Side-chain replacements in a minibinder against a PduT-like protein

The starting design was a 72-residue minibinder that laid two helices against the PduT-like ethanolamine utilization protein of Peptoniphilus, or possibly one domain of it.

Starting design: NDESLKTITKVISEQFARLQKELEFVLEVQPGSPNAEEPIEEILRQFAIVAEVGPREMRKYIRRRRRRRRHH

Target: MNKSFILIEFNQISKSYEILNNILLNYPVKIFLSKNICPGRILFILEGFDSDLISINIFCKDNHVNSDLVLNISKDIIKIINKNPSFKNFSSLFVLESKNSITAIKAADICNKYSNINLLKIQINLGLFGKGLFFAQGELSSTKQCSKLISKFFNENDIINTSIIERPTQELLKII

The predicted pose of the binder on its target:
Amino acid sequence: MNKSFILIEFNQISKSYEILNNILLNYPVKIFLSKNICPGRILFILEGFDSDLISINIFCKDNHVNSDLVLNISKDIIKIINKNPSFKNFSSLFVLESKNSITAIKAADICNKYSNINLLKIQINLGLFGKGLFFAQGELSSTKQCSKLISKFFNENDIINTSIIERPTQELLKII
Amino acid sequence: NDESLKTITKVISEQFARLQKELEFVLEVQPGSPNAEEPIEEILRQFAIVAEVGPREMRKYIRRRRRRRRHH
Repeated sequence: MNKSFILIEFNQISKSYEILNNILLNYPVKIFLSKNICPGRILFILEGFDSDLISINIFCKDNHVNSDLVLNISKDIIKIINKNPSFKNFSSLFVLESKNSITAIKAADICNKYSNINLLKIQINLGLFGKGLFFAQGELSSTKQCSKLISKFFNENDIINTSIIERPTQELLKII
Repeated sequence: NDESLKTITKVISEQFARLQKELEFVLEVQPGSPNAEEPIEEILRQFAIVAEVGPREMRKYIRRRRRRRRHH
């Protein structure tokens, strides 16, 4: 079954309910997540069939709404948003900081698909600027592969920084 | 200048470019691997869906535009 997600970010919360209701009336989608991010912004994640979500993306863009479509995203990615990490025994830590929350979610998905990592955390409520953070563990080759994937799939302007931390201390891991 | 038609074309074009990049990556890393078939088939399925949605949305736009002309 082809289920995908569209991420829609509004900077006018009152208008967001009007547009979302229009979407729900016209498309058989479900609200997967509704979350206030930084002051004055709201993020919706809608789940639906690929064809409906592409149509919604077109509708959003035509109405000047910031939207991004993530086809075939793993449910594991969505489930770890703003959740406490479950650590495994790996030698390296990968950290990505992005200018917006959608980029962090997409980065986690690409890295999870194409590198052998343990997903730790996606954090999208870092205050007023709407930044995103993504944390993962892996062996050094796997975390290096994540860095390579980010360079290949993402615009430099959407990424603030990536870091690979070899042999992270237990004190560091406790504060993630 | 028609914003709706331009928007449809832009969104569809961006989806194709994203799928092409992902396909190229899968082909580079896993050429000939039996385990590569599942990701490739999913990407191709997504190409087909994007290719269907574009004309469908354009036809909707054309119908809306024709209705507006009748009311003038």

The binder's first helix ran from target Ile58, Lys61 and Asp62 to a patch around target Tyr114 and Phe153. Its second helix covered the target's Asp50 to Ile58 stretch and reached the loop bearing Leu71 and Asn72. All structures and binding effects here were computed, and would need experiments to confirm them. A script chose the replacements, and each variant was compared with the parent sequence, the best design up to that point. Only an improvement was carried forward.

We began with Ser4→Pro + Glu22→Asp + Glu28→Ile. Ser4 had hydrogen-bonded to target Asp62, Glu22 had rested on target Tyr114 and Phe153, and Glu28 had formed a salt bridge with target Lys152. In this binder, the combination reduced predicted binding. Pro4 touched Asp62 without the hydrogen bond, the shorter Asp22 hardly reached the aromatic rings, and Ile28 made no lasting contact. Any of these losses could have mattered.

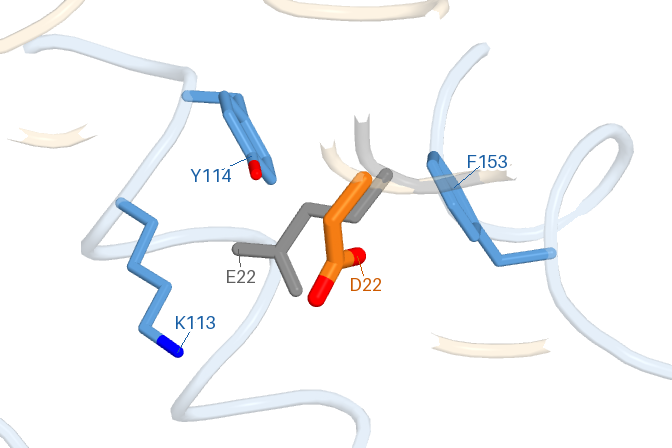
Glu22→Asp beside target Lys113, Tyr114 and Phe153, with the old side chain gray, the new one orange and target residues blue. The close-ups each come from a single predicted structure, whose polar contacts are dashed; a bond that most other predictions lack is treated as absent in the text.

Pro39→His changed a second-helix residue that had no stable contact with the target. Predicted target engagement improved, and this became the parent sequence. His39 hydrogen-bonded to the backbone of target Lys113 and lay against Tyr114. An imidazole ring offers both a polar edge and a flat face, which probably suited this spot.

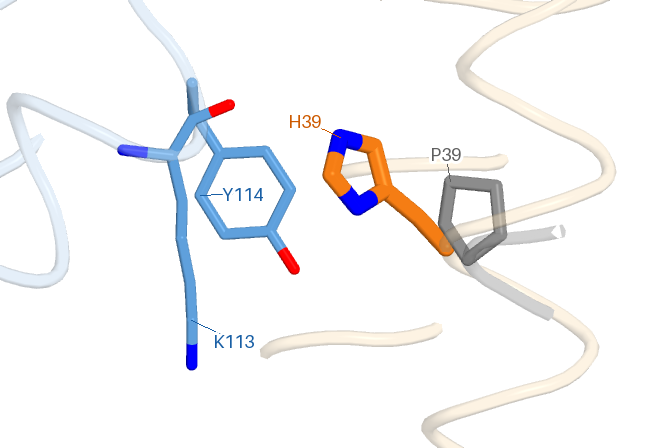
Pro39→His beside target Lys113 and Tyr114.

In Asn1→Trp + Ser4→Asp + Ile8→Val, the first two original residues had only grazed target Asp62, while Ile8 had sat on target Ile58. With these applied, binding was predicted to fall. Trp1 found no steady partner, Val8 kept the Ile58 contact with a smaller side chain, and Asp4 put a negative charge near Asp62. Repulsion was a plausible contributor.

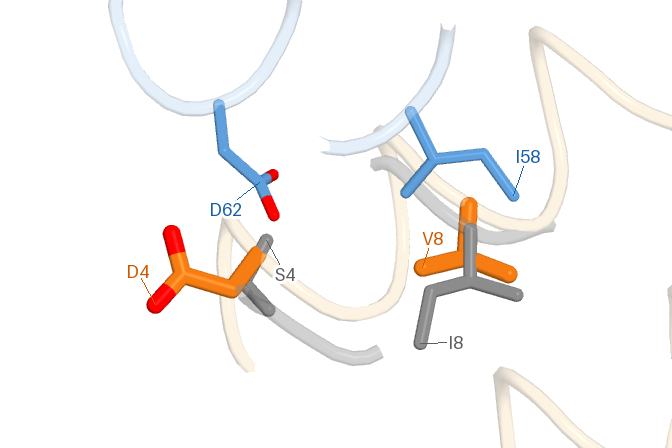
Ser4→Asp and Ile8→Val beside target Ile58 and Asp62.

Next came Glu3→Thr + Arg18→Gln + Arg45→Asn. Glu3 had brushed target Asp62, Arg18 had stood near the like-charged target Lys106, and Arg45 had made a salt bridge with target Asp50. The model had this variant binding worse. All the new side chains made only marginal contacts. Losing the Asp50 bridge may have outweighed any relief from repulsion at Lys106.

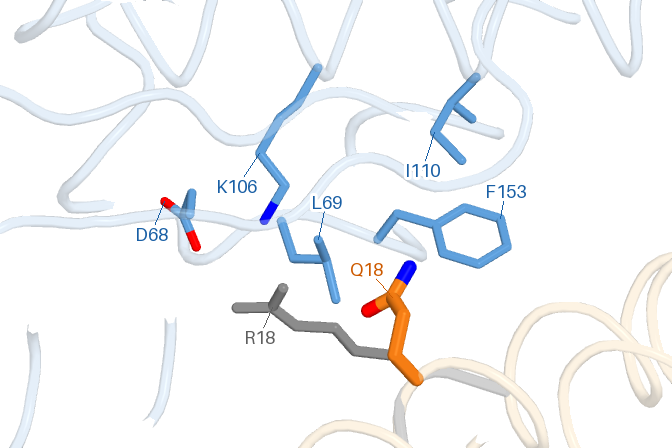
Arg18→Gln among target Asp68, Leu69, Lys106, Ile110 and Phe153.

Phe25→Tyr + Gln46→Met + Arg56→Thr involved both helices. Phe25 had nestled among target Tyr114, Leu149, Lys152 and Phe153, Gln46 had touched target Leu71, and Arg56 had hydrogen-bonded to target Ser55 and the Ser51 backbone. The set lowered predicted binding. Tyr25 added a hydrogen bond to target Gln145 and Met46 also reached Asp50, but Thr56 lost hold of the target, which perhaps cost more than the others gained.

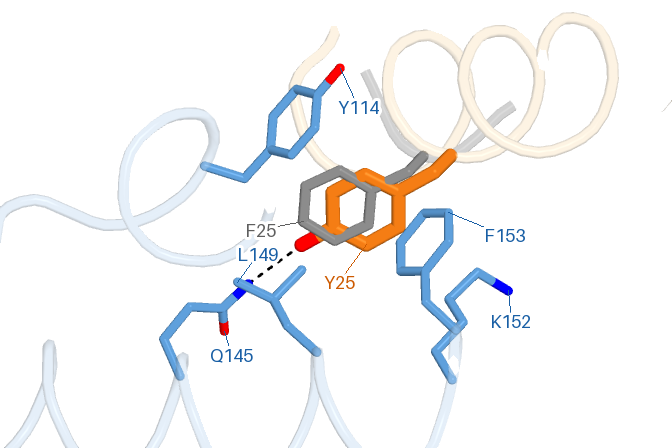
Phe25→Tyr among target Tyr114, Gln145, Leu149, Lys152 and Phe153.

We then had Ser4→Leu + Lys10→Arg + Glu22→Gln. Ser4 had skimmed target Asp62, Lys10 had lacked a steady partner, and Glu22 had hydrogen-bonded to target Tyr114 while lying against it and Phe153. Computed engagement rose, making this the parent sequence. Leu4 settled against Asp62, Arg10 grazed target Lys61, and Gln22 kept the hydrogen bond and the Phe153 contact. A neutral amide may have sat more comfortably by those rings, though no replacement could be credited alone.

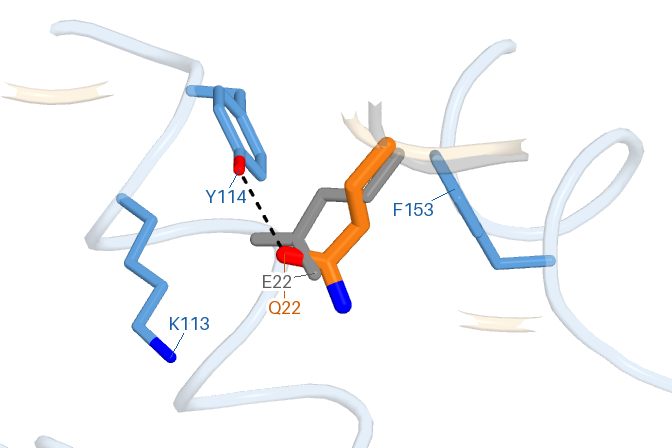
Glu22→Gln beside target Lys113, Tyr114 and Phe153.

Glu42→Ile replaced an acid that had leaned on target Asn72, close to the like-charged target Asp50. With it applied, binding was expected to weaken. Ile42 still touched Asn72, but binder Arg45 lost its bridge to Asp50, and binder Lys21 lost a hydrogen bond to the target Lys152 backbone. The glutamate may have helped position Arg45, one helical turn away.

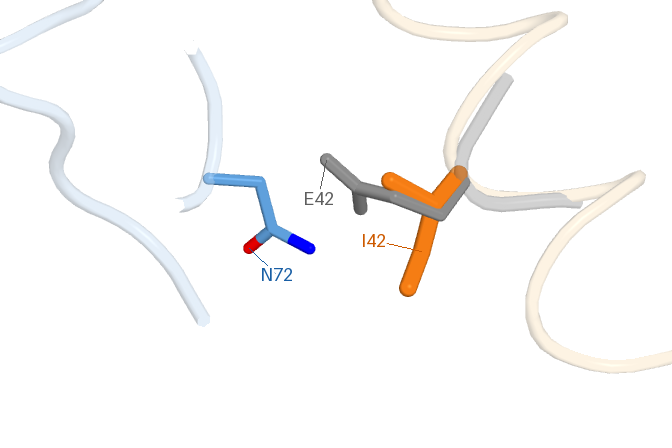
Glu42→Ile beside target Asn72.

In Lys21→Leu + Val29→Glu + Arg59→Lys, Lys21 had lain on target Lys152 and Phe153 with that backbone hydrogen bond, Val29 had brushed target Gln145, and Arg59 had made no steady contact. The variant was predicted to bind about the same, so the parent sequence stayed. Leu21 kept the packing without the hydrogen bond, Glu29 paired with target Lys148, and Lys59 remained unengaged. Gain and loss may have cancelled.

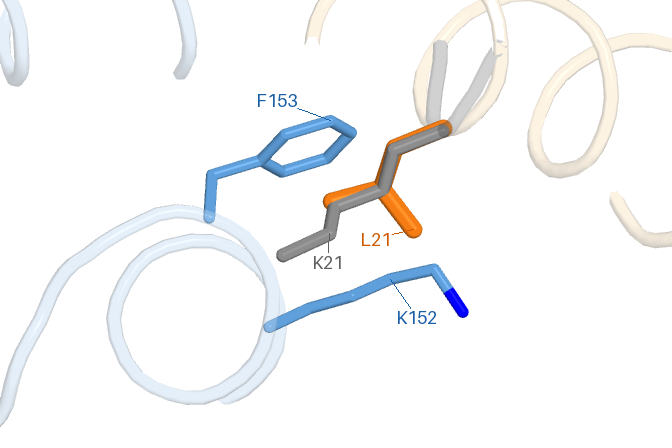
Lys21→Leu beside target Lys152 and Phe153.

Phe25→Trp + Val53→Ile + Arg56→Glu revisited Phe25, in its pocket by target Tyr114 and Phe153, and Arg56, bonded to target Ser51 and Ser55. Val53 had covered target Ser51 and Ile54. Together they cut predicted binding sharply. Trp25 spread onto target Gln145 and Lys148, Ile53 kept valine's partners, and Glu56 held nothing. Crowding by the larger side chains or loss of the arginine's bonds could have been responsible.

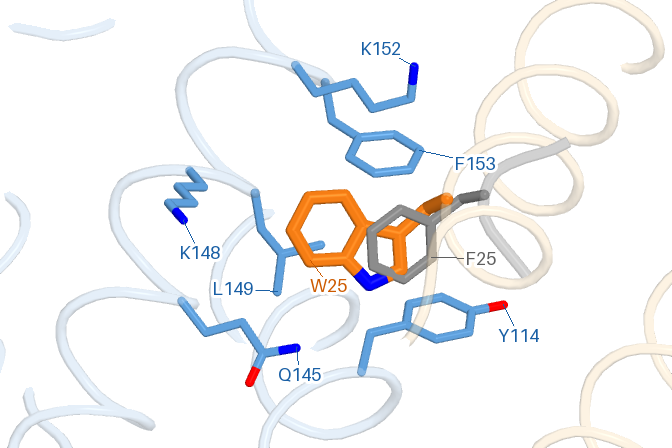
Phe25→Trp among target Tyr114, Gln145, Lys148, Leu149, Lys152 and Phe153.

Glu57→Ala trimmed a side chain that had hydrogen-bonded to target Ser55 and lain against it and Ile58. Modelled engagement fell steeply. Ala57 touched Ile54 and Ser55 and made a backbone hydrogen bond to Ser55, but no longer reached Ile58. Binder Leu4 and Thr7 also came off target Asp62, suggesting that the glutamate had helped seat the whole binder.

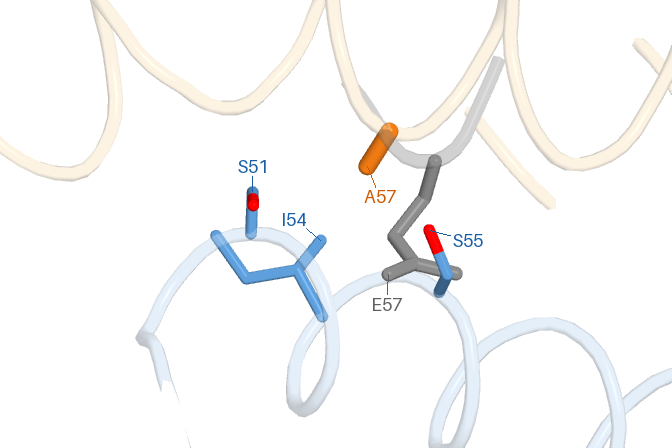
Glu57→Ala beside target Ser51, Ile54 and Ser55, with the old binder laid onto the new pose.

Gln46→Asn shortened the residue resting on target Leu71 by one methylene. With this applied, predicted binding was much weaker. Asn46 kept that contact and added a hydrogen bond to target Asn72, yet binder Gln15 left target Leu69 and the bridge from binder Arg45 to Asp50 disappeared. The shorter amide may have made its new bond at the expense of the surrounding fit.

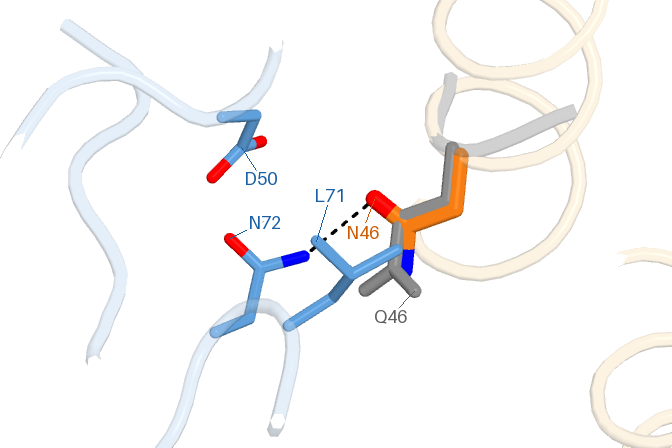
Gln46→Asn beside target Asp50, Leu71 and Asn72.

Val11→Ile added a carbon where the first helix met target Ile58 and Lys61. The model had it binding far worse. Ile11 kept the same partners, but binder Thr7 lost target Asp62, and binder Arg18 lost a salt bridge with target Asp68. The space was probably tight enough for the extra bulk to displace the helix.

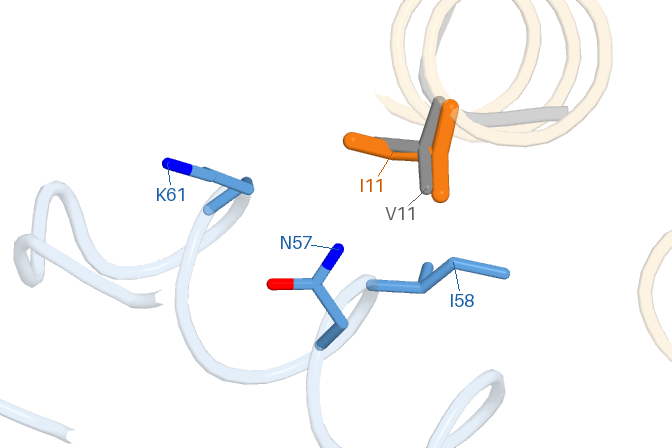
Val11→Ile beside target Asn57, Ile58 and Lys61.

Glu3→Ser changed a residue near the binder's amino terminus that had no steady target contact in the parent sequence. It left predicted binding essentially unaltered and was not kept. Ser3 only grazed target Asp62, consistent with a position at the fringe of the interface.

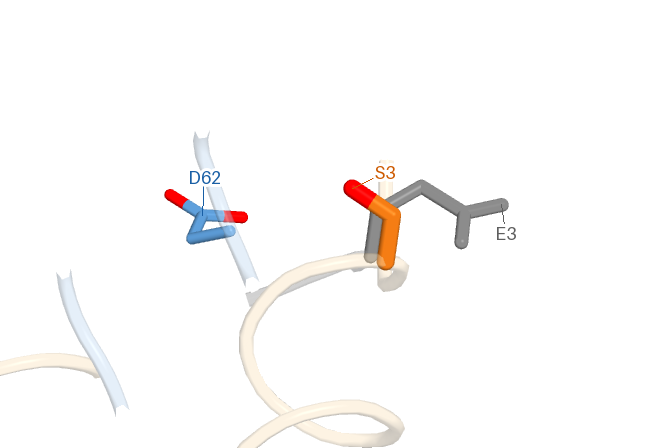
Glu3→Ser beside target Asp62.

Then came Gln15→Met + Lys21→Leu + Gln30→Met. Gln15 had touched target Leu69, Lys21 had engaged target Lys152 and Phe153, and Gln30, in the loop between the helices, had brushed target Tyr114. Predicted engagement improved, and this became the parent sequence. Met15 spanned target Ile54 and Leu69, Leu21 rested on Phe153, Met30 settled onto Tyr114, and binder Glu42 gained a hydrogen bond to target Asn72. Nonpolar side chains probably suited these hydrophobic surfaces, although their separate shares were unknown.

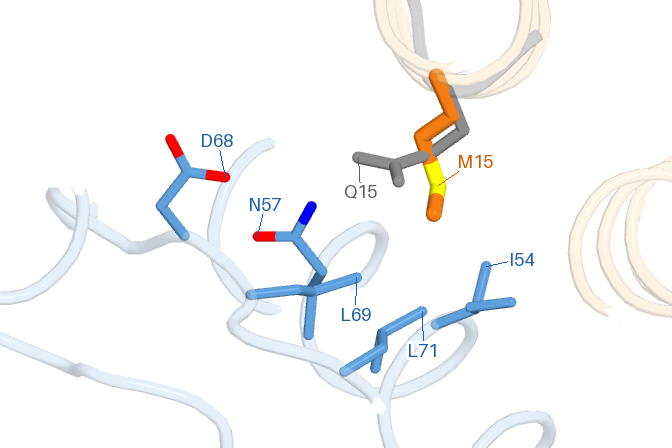
Gln15→Met among target Ile54, Asn57, Asp68, Leu69 and Leu71.

Leu4→Ala + Gln46→Asn + Val50→Thr altered residues that had lain on target Asp62, rested on Leu71 and skimmed Ile54, respectively. With these applied, predicted binding dropped greatly. The model could not place the binder with confidence, so no new contacts could be read. Gln46→Asn had been costly alone and was a likely contributor.

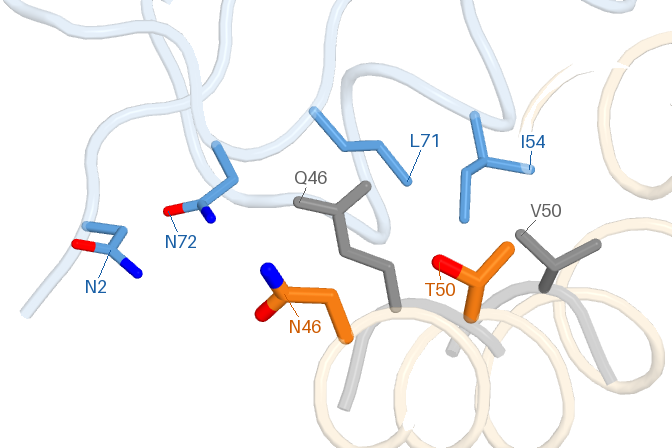
Gln46→Asn and Val50→Thr with target Asn2, Ile54, Leu71 and Asn72.

In Phe25→Ile + Ile49→Leu + Glu57→Phe, Phe25 had contacted target Tyr114, Gln145, Leu149 and Lys152, Ile49 had covered target Asp50 and Ser51, and Glu57 had held target Ser55 and Ile58. The variant was computed to bind worse. Ile25 stayed in the pocket and Leu49 also reached Ile54, while Phe57 kept the packing but lost the Ser55 hydrogen bond. That loss may have mattered, as may the departure of binder Arg18 from target Asp68 and binder Met30 from Tyr114.

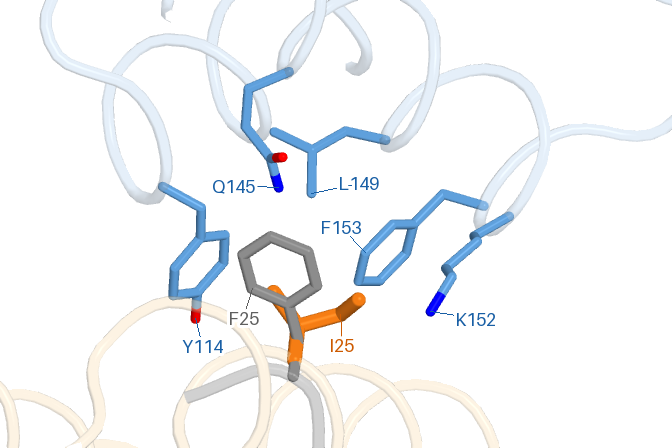
Phe25→Ile among target Tyr114, Gln145, Leu149, Lys152 and Phe153.

Ile12→Leu + Met30→Gln + Arg45→Glu replaced Ile12, which had grazed target Ile54 and Ile58, Met30, which had lain on target Tyr114, and Arg45, the partner of target Asp50. The combination reduced predicted binding severely. Leu12 and Glu45 made no lasting contacts, and Gln30 traded packing for a hydrogen bond to the Tyr114 backbone. Reversing the charge that faced Asp50 was a likely cause, though it was not tested alone.

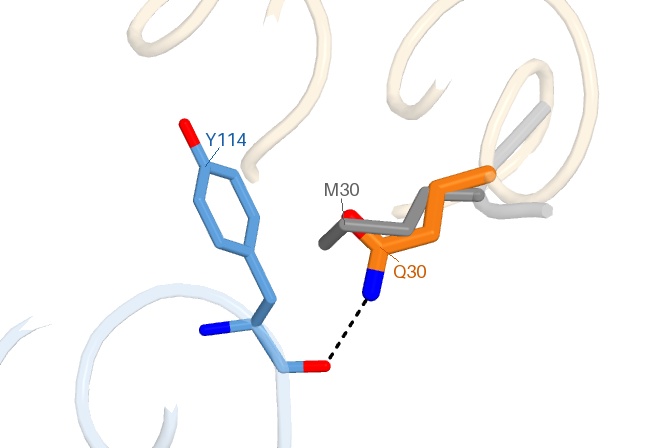
Met30→Gln beside target Tyr114.

The best design therefore carried Ser4→Leu + Lys10→Arg + Gln15→Met + Lys21→Leu + Glu22→Gln + Gln30→Met + Pro39→His. It was predicted to bind far better than the starting design, with a confidently modelled interface.

Final design: NDELLKTITRVISEMFARLQLQLEFVLEVMPGSPNAEEHIEEILRQFAIVAEVGPREMRKYIRRRRRRRRHH

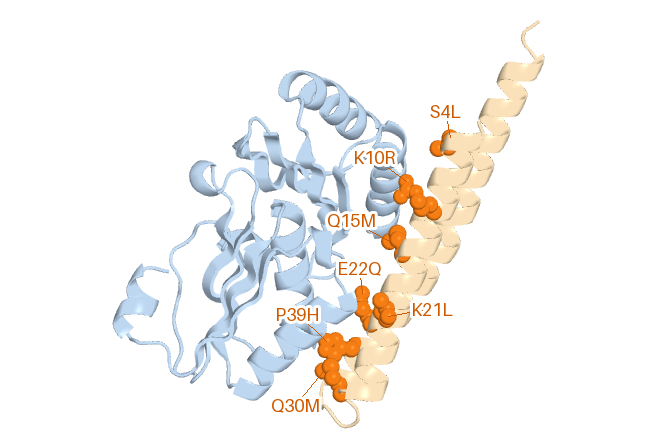
The final complex, with the target pale blue, the binder pale orange and the side chains that differ from the start as orange spheres.

Taken together, the predictions favored surrounding target Tyr114 and Phe153 with nonpolar or neutral side chains: Leu21, Gln22, Phe25, Val26, Met30 and His39, the last being the only gain shown in isolation. Along the first helix they favored Leu4 against target Asp62, a compact Val11 against Ile58 and Lys61, a flexible Met15 across Ile54 and Leu69, and Arg18 facing Asp68. On the second helix, Ile49 and Val53 supplied packing around target Ser51, while polar residues needed the right reach and charge: Glu42 at target Asn72, Arg45 at Asp50, Gln46 at Leu71 and Glu57 at Ser55.

The predictions argued against extra bulk at binder position 11, shortening at 46 or 57, and swapping the acid at 42 for isoleucine. Less certainly, because these came in combinations, they disfavored an acid at 4 and replacing Phe25, Arg45 or Arg56, although Arg56 was not among the final contacts. A new hydrogen bond or a broader contact was no guarantee of better predicted binding, especially when contacts elsewhere gave way.